Designing an antibody Fv against a FeoA-like protein

A phenylalanine on one strand of the target, with a lysine on either side, was the most distinctive residue of this binding site. The target was the ferrous iron transporter FeoA-like domain-containing protein of Candidatus Izimaplasma, or possibly one domain of it. Every structure and binding effect described here was predicted by computer, not measured.

Target sequence: MNITDLNKFDKAVIVAFNGIGKEFRSRLMDMGIYENAHVVLLNKLSFGSLYLIEVDDIEICMRKADAIKIEVQK

Starting Fv: VH: QVQLVESGGGVVQPGRSLRLSCAASGFTFSNYEMHWVRQAPGKGLEWVALISDDGGRQYYSDSVKGRFTISRDNSKNTLYLQLKSLRPDDTAVYYCVGNDPDRPGIGLEHWGQGTLVTVSS VL: DIQMTQSPSSLSASIGDRVTITCRASRHIISALNWYQHKPGRAPKLLIYEASSLEAGVPSRFSGSGSGTDFTFTISSLQPEDFATYYCQQGLRAPYAFGGGTKVDIK

Here is the predicted structure of the unmutated complex.
């Protein structure tokens, strides 16, 4: 499953990054976001085109196209 | 037809505790995040707390954090609010509110009719 | 925490008038802004979510616009049943604060 399969306030663990662009992956690494990070989906915005997540107390907003590429496990 | 029916309100002295209940019907309760919203006499709406659909996450306003506890029993389709260390400024009508977490945003679409809590000596 | 400033606090208008209410967030909330109607003795009712989306069953005379920090709610032609207090609410993240409300009295 990926981030877009979560409901609001679901908890999950990042298990993989699938087909993610190098620039976006590098930005996540700079924020300290790796496999085994704990995520909470906080909100879906703009008719499901934006996802607000919390990773280790950091809020991150990303487009659906990027959120699909982040594999999670509940 | 969605129904949310609050109960447990009443008159209590400052420093005492009270538990509110909200009975839900007409929808799959276990699929909904639930909120409490209150309105003090002559005042506006104040968001109080929420609990996720599975009960695993709770969030509170600063005005009630540490004193109020939100909980749910999905097997009984019931939402609860435990009010401890009550103050006169907790006097309000308390609304049980539901939101479908599959919908974008936190638009509060299902409201009960409210239960009155009065905190006075 | 995100504070919501709503204005005016009250207004009086005639049936058929255009009514405009504004709401300002203390921080950027993208489009995560909701509008509610509250009549005395009744439960609040969601009218508009995500700044401009009309809730099912809500008359088209109600509309919302804005993004970022500045939001507007409009009743295009005021009807007798629109006597109520209206609230904005930020829906970006907890605590999900409401504005102070706008009481609309019909002359």
């Amino acid at each position: 499953m990926n981030i877009t399969d979560l409901n609001k306030f679901d908890k999950a663990v990042i298990v993989a990054f699938n087909g993610i662009g190098k620039e976006f992956r590098s930005r996540l690494m700079d924020m300290g976001i790796y496999e085994n990070a704990h995520v909470v989906l906080l909100n879906k915005l703009s008719f499901g085109s934006l996802y607000l997540i919390e990773v280790d107390d950091i809020e991150i907003c990303m487009r659906k196209a990027d959120a699909i590429k982040i594999e999670v496990q509940k | 037809q969605v129904q949310l029916v609050e109960s447990g309100g009443g008159v209590v002295q400052p420093g005492r505790s009270l538990r509110l209940s909200c009975a839900a019907s007409g929808f799959t309760f276990s699929n909904y995040e639930m909120h409490w919203v209150r309105q003090a006499p002559g005042k506006g709406l104040e968001w109080v707390a929420l609990i996720s659909d599975d009960g695993g996450r709770q969030y509170y306003s600063d005005s009630v954090k540490g004193r109020f506890t939100i909980s749910r029993d999905n097997s009984k389709n019931t939402l609860y609010l435990q009010l401890k260390s009550l103050r006169p400024d907790d006097t309000a009508v308390y609304y049980c509110v539901g939101n479908d977490p599959d919908r974008p945003g936190i638009g509060l679409e299902h409201w009960g009719q409210g239960t009155l809590v009065t905190v006075s000596s | 925490d995100i504070q919501m400033t709503q204005s005016p606090s009250s207004l009086s208008a005639s049936i058929g008038d255009r009514v405009t209410i504004t709401c300002r967030a203390s921080r950027h909330i993208i489009s995560a802004l909701n509008w509610y109607q509250h009549k005395p003795g009744r439960a609040p009712k969601l009218l508009i979510y995500e700044a401009s989306s009309l809730e099912a069953g809500v008359p088209s005379r109600f509309s919302g616009s804005g993004s970022g920090t500045d939001f507007t709610f409009t009743i295009s032609s005021l009807q007798p049943e629109d006597f109520a207090t209206y609230y904005c609410q930020q829906g970006l993240r907890a605590p999900y604060a409401f504005g102070g409300g706008t009481k609309v009295d019909i002359k």

The prefixes H: and L: mark the antibody's heavy and light chains, each numbered sequentially, and residues without a prefix belong to the target. At the start, the heavy chain surrounded that phenylalanine, F9, while the light chain met N43, S46, L52 and E59. Each step made one or more swaps in the template, meaning the best design so far.

Step 1. The swap L:E50T changed a CDR-L2 glutamate that hydrogen-bonded to the backbone of S46. The variant was likely a poorer binder than the template, which was kept. No reliable pose emerged, but threonine may have been too short to reach that backbone.

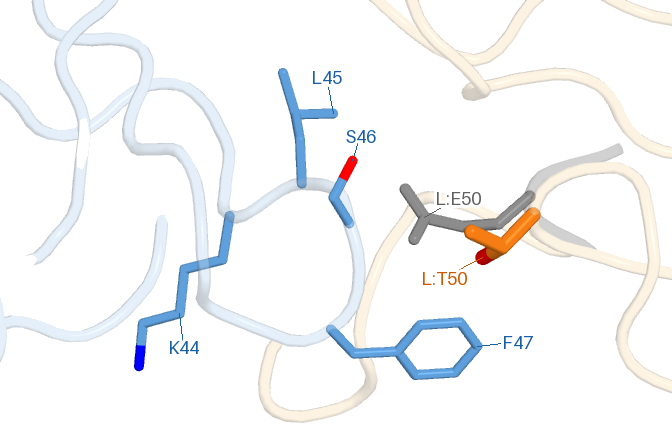
L:E50T beside target K44, L45, S46 and F47, with the old side chain gray, the new one orange and the target's residues blue. Each close-up shows one of several predicted models, with close polar atoms joined by dashes; some don't hold up in repeat predictions, and the text doesn't count them.

Step 2. L:A32W replaced a CDR-L1 alanine that only grazed L45. Predicted affinity fell, and the swap was dropped. The model could not place this variant with confidence, perhaps because the large indole ring had no room so close to the target.

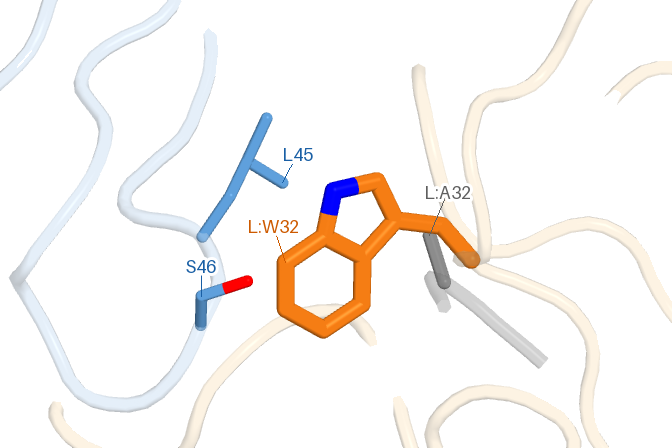
L:A32W with target L45 and S46.

Step 3. L:G91H added a side chain to a CDR-L3 glycine whose backbone hydrogen-bonded to N43. Benchmarked against the template, the variant ranked about equally for predicted binding and was not adopted. The bond survived, as a main-chain contact can. H:P104 shifted its packing from F47 to K44, while H:E33 lost its packing on F9 and H:P101 on K8.

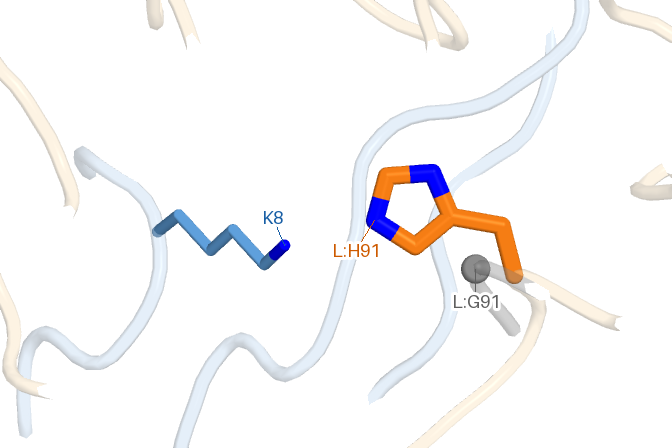
L:G91H with target K8.

Step 4. H:L50Q/H:R103T/L:G91P altered a CDR-H2 leucine resting on F9, a CDR-H3 arginine with no lasting target contact, and the glycine bonded to N43. The result was likely a weaker binder, so the template stayed. Its pose was uncertain. Glutamine may have suited F9 poorly, or proline may have distorted CDR-L3, but no single swap could be blamed.

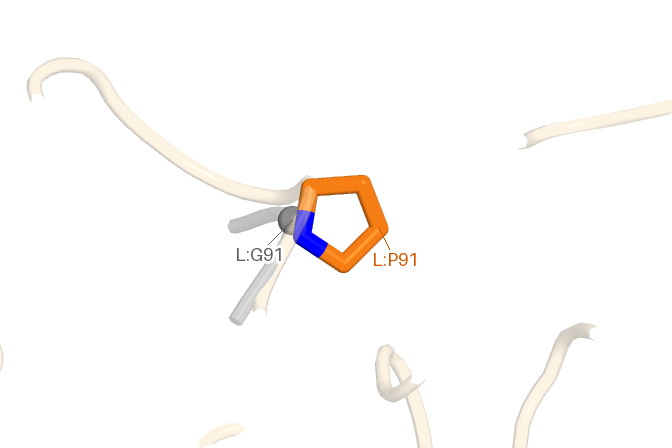
L:G91P, shown with the variant laid onto the earlier design's pose and no target residue near enough to draw.

Step 5. H:L50Y alone put an aromatic ring in place of the leucine against F9. Modelled affinity dropped, and the leucine was retained. There was no dependable structure to inspect, though a larger, more polar side chain may have fitted poorly among the residues enclosing F9.

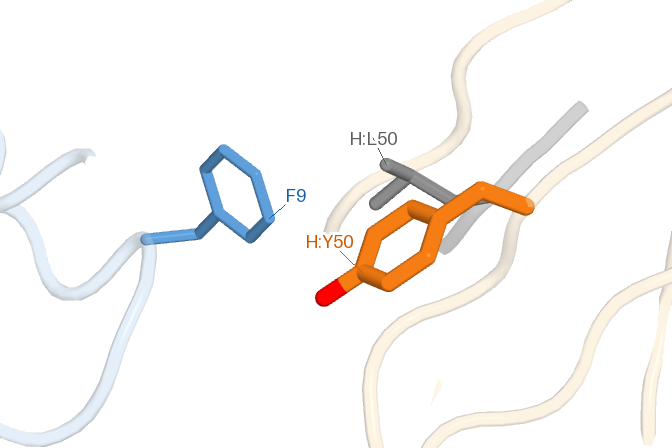
H:L50Y with target F9.

Step 6. H:D53E/H:Y59P/H:D100G changed two aspartates that had no steady hold on the target and a CDR-H2 tyrosine that lay against F9. The variant ranked below the template for predicted binding and was set aside. It gave no trustworthy pose. Proline was a plausible culprit, since it removed a ring from F9 and constrained the backbone, but it was not tested alone.

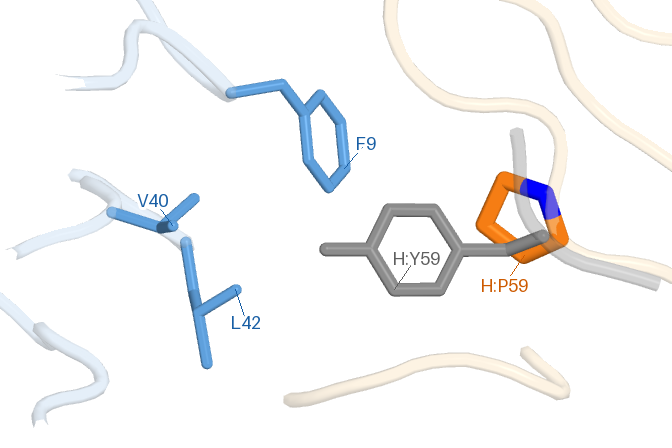
H:Y59P with target F9, V40 and L42.

Step 7. H:D100G isolated the swap of the CDR-H3 aspartate, which made no regular target contact. This design was likely on par with the template and did not replace it. Glycine also stayed clear of the target. L:I30 gained packing on L45, while H:P101 lost it on K8 and H:P104 on F47. This suggested that the decline in step 6 involved the other swaps.

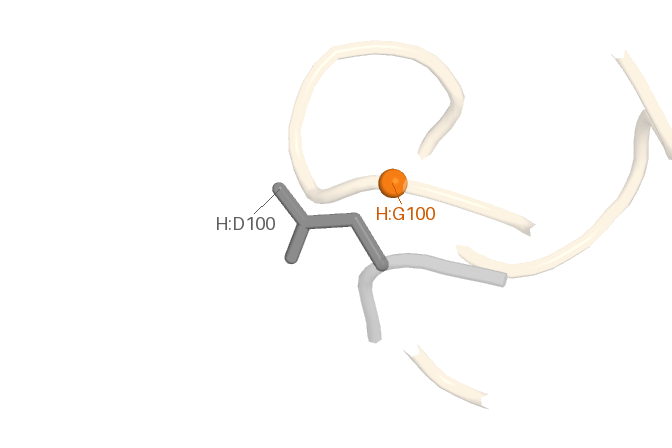
H:D100G, with no target residue close enough to draw.

Step 8. H:P101Q exchanged the CDR-H3 proline that packed against K8. Predicted affinity rose, and the variant became the template. The glutamine scarcely touched K8, but H:I106 now packed on L45. Removing proline may have let the loop settle differently, making the benefit indirect.

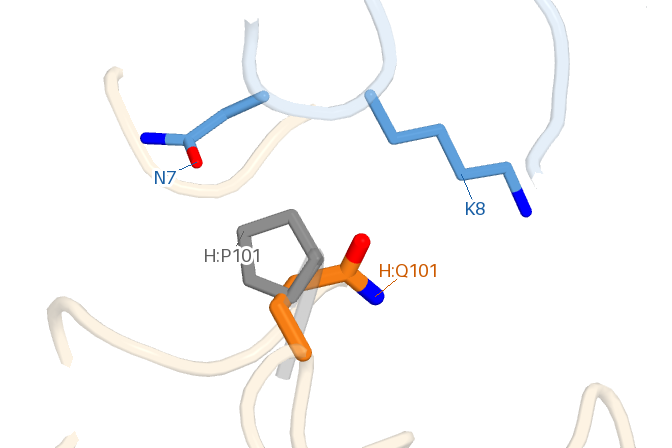
H:P101Q with target N7 and K8.

Step 9. H:R57Q replaced a CDR-H2 arginine that lay against F9, K11 and V40, with its positive charge close to that of K11. The variant ranked above the template for predicted binding and was carried forward. Glutamine kept the packing on F9 and K11, although the V40 contact disappeared, as did the packing of L:R93 on E59. Relief of charge repulsion probably outweighed those losses.

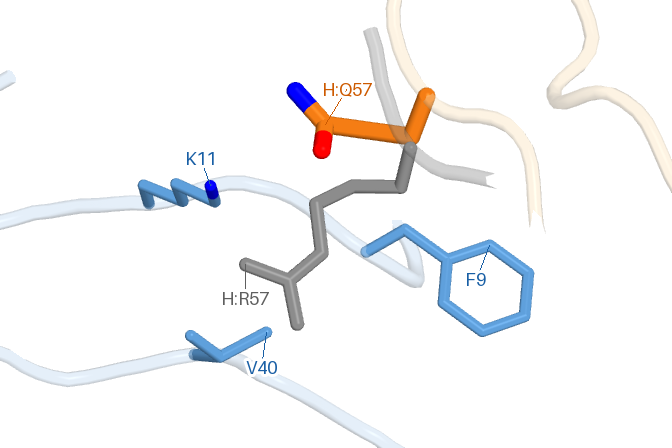
H:R57Q with target F9, K11 and V40.

Step 10. L:A32M put a long, flexible side chain where alanine brushed L45. It was likely a far poorer binder than the template and was discarded. Methionine did pack on L45, but H:I106 lost its own contact there, and H:P104 gained one with K44. Together with step 2, this suggested that the position needed a small residue, as added bulk could disturb the fit of its neighbors.

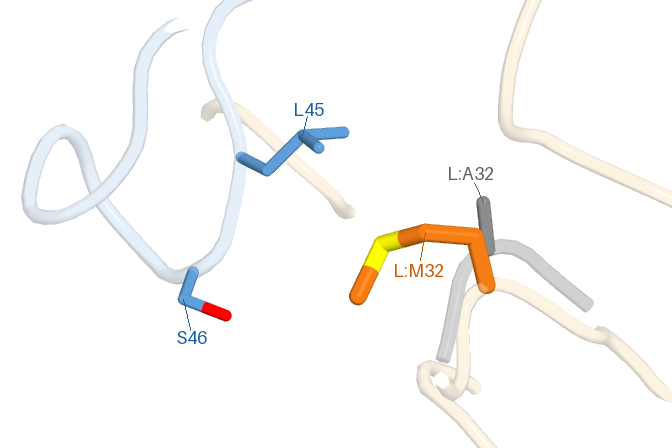
L:A32M with target L45 and S46.

Step 11. L:L92F changed a CDR-L3 leucine that packed on L52 and hydrogen-bonded to N43 through its backbone. Computed affinity increased, giving a new template. Phenylalanine kept both contacts and also reached L45 and E59. L:I30 settled against L50 and L:E50 against F47, while H:I106 left L45. The broad ring probably covered the target's hydrophobic leucine patch more fully.

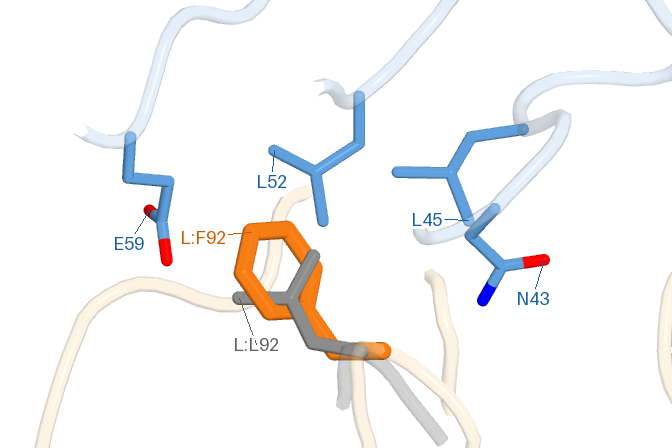
L:L92F with target N43, L45, L52 and E59.

Step 12. L:S53T added a methyl group to a CDR-L2 serine in slight contact with F47. The variant ranked about level with the template for predicted binding, so it was not taken up. Threonine packed against F47, but that small addition apparently counted for little alone.

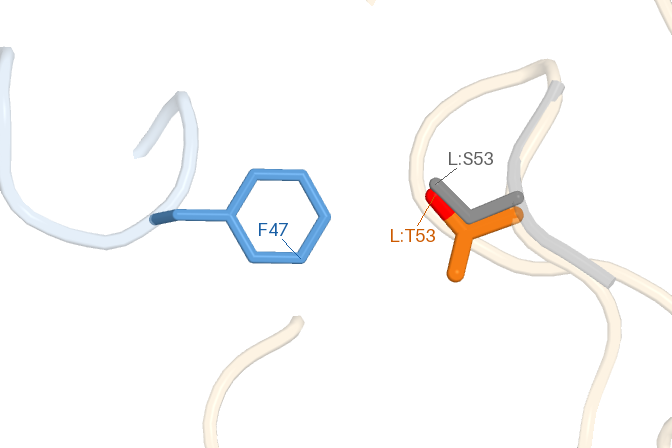
L:S53T with target F47.

Step 13. H:D53I/H:G56N/L:S53T combined the same swap near F47 with two in CDR-H2, where the aspartate just reached N7 and the glycine had no steady contact. This was likely a better binder, and all three swaps entered the template. Isoleucine packed on N7 and threonine on F47, while asparagine made no lasting contact. Given step 12, the heavy-chain swaps probably contributed, perhaps through the packing on N7, but neither was tested separately.

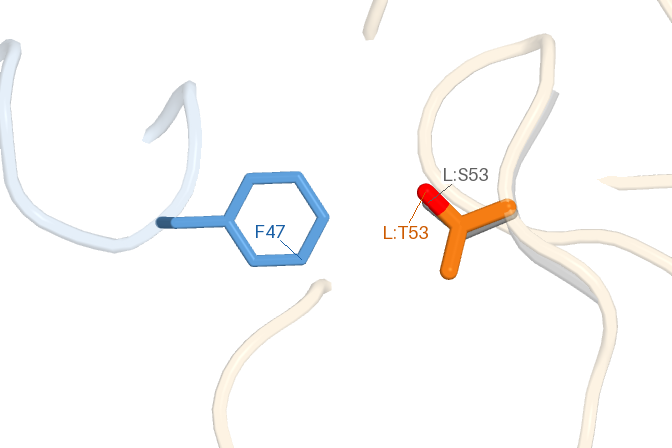
L:S53T, one of this step's swaps, with target F47.

Step 14. L:Y49F removed the hydroxyl from a framework tyrosine that by now rested on F47. Predicted affinity held roughly steady, and the template kept its tyrosine. Phenylalanine packed on F47 too, suggesting that the ring supplied the contact and the hydroxyl mattered little.

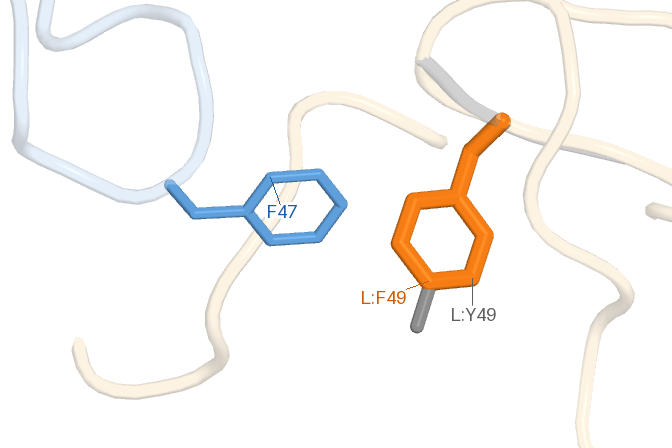
L:Y49F with target F47.

Step 15. H:L50Y/H:Q57N/H:Y59M changed three residues packed around F9, of which the glutamine also lay against K11 and hydrogen-bonded to it. The variant ranked lower for predicted binding and was left behind. All three new residues touched F9. Tyrosine also reached K8, and asparagine traded K11 for hydrogen bonds to D10 and the K8 backbone. H:P104 gained K44 and G48, and a like-charge approach between H:D54 and D10 vanished, but H:E33 and H:S52 lost their packing on F9. Disruption around that ring was a plausible cause, consistent with step 5, though the swaps' effects could not be separated.

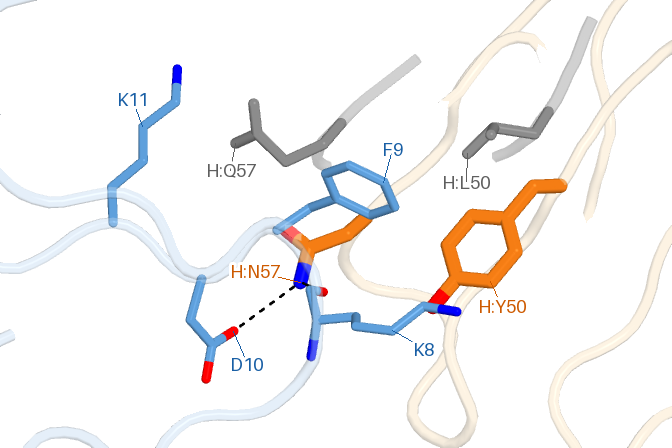
H:Q57N and H:L50Y with target K8, F9, D10 and K11.

Step 16. L:F92D substituted aspartate for the ring that covered L45 and L52 and whose backbone bonded to N43. The variant was likely a much weaker binder, and the template stood. The N43 bond remained, but packing on both leucines was gone, as was a hydrogen bond from L:Y96 to K8. New backbone bonds, from H:R103 to K8 and from H:G105 to K8 and N43, did not compensate. A short, charged side chain probably suited this hydrophobic patch badly, especially with acidic E59 nearby.

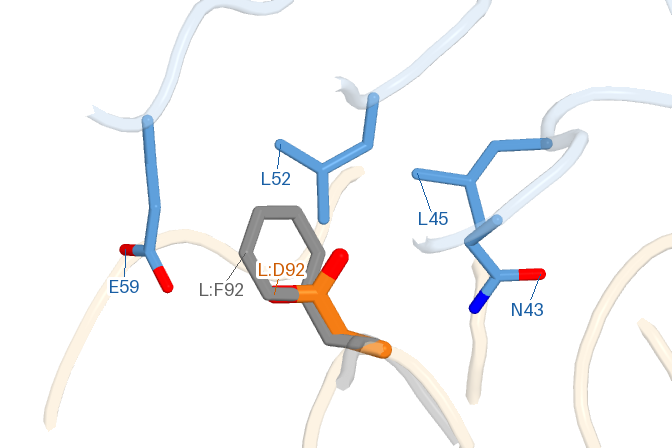
L:F92D with target N43, L45, L52 and E59.

The best design overall came from step 13 and carried H:D53I/H:G56N/H:R57Q/H:P101Q/L:S53T/L:L92F. It was predicted to bind far better than the starting Fv, with a confidently modelled interface.

Final Fv: VH: QVQLVESGGGVVQPGRSLRLSCAASGFTFSNYEMHWVRQAPGKGLEWVALISIDGNQQYYSDSVKGRFTISRDNSKNTLYLQLKSLRPDDTAVYYCVGNDQDRPGIGLEHWGQGTLVTVSS VL: DIQMTQSPSSLSASIGDRVTITCRASRHIISALNWYQHKPGRAPKLLIYEASTLEAGVPSRFSGSGSGTDFTFTISSLQPEDFATYYCQQGFRAPYAFGGGTKVDIK

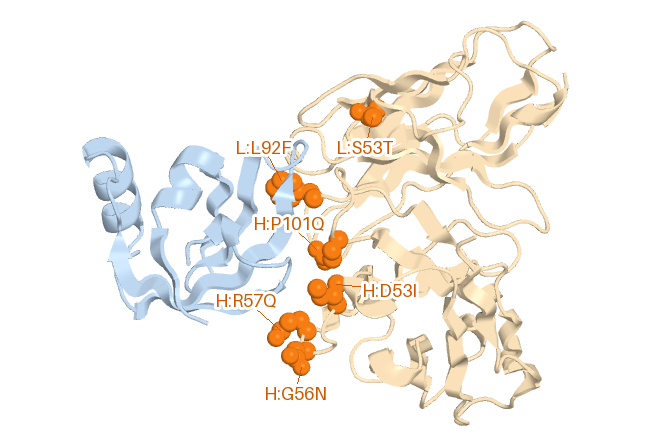
The whole final complex, with the target pale blue, the binder pale orange and the side chains that differ from the start as orange spheres.

For this target, the predictions favored close packing on three hydrophobic features. F9 was enclosed by H:E33, H:S52, H:Q57, leucine at H:50 and tyrosine at H:59. L45 and L52 were best covered by an aromatic ring at L:92, with L:I30 on neighboring L50. F47 lay against H:P104, L:E50, L:T53 and a ring at L:49, either tyrosine or phenylalanine.

Around these, the predictions favored neutral glutamine beside K11, glutamine over proline at H:101, and glutamate at L:50 to reach the S46 backbone. The final model also paired H:E33 and L:Y96 with K8, L:R93 with E54 and E59, L:R27 with E59, and the backbone of L:G91 and L:F92 with N43. The choices to avoid were bulk at L:32, tyrosine at H:50, positive charge beside K11, an acid against the leucine patch and, less certainly, proline at H:59 or L:91.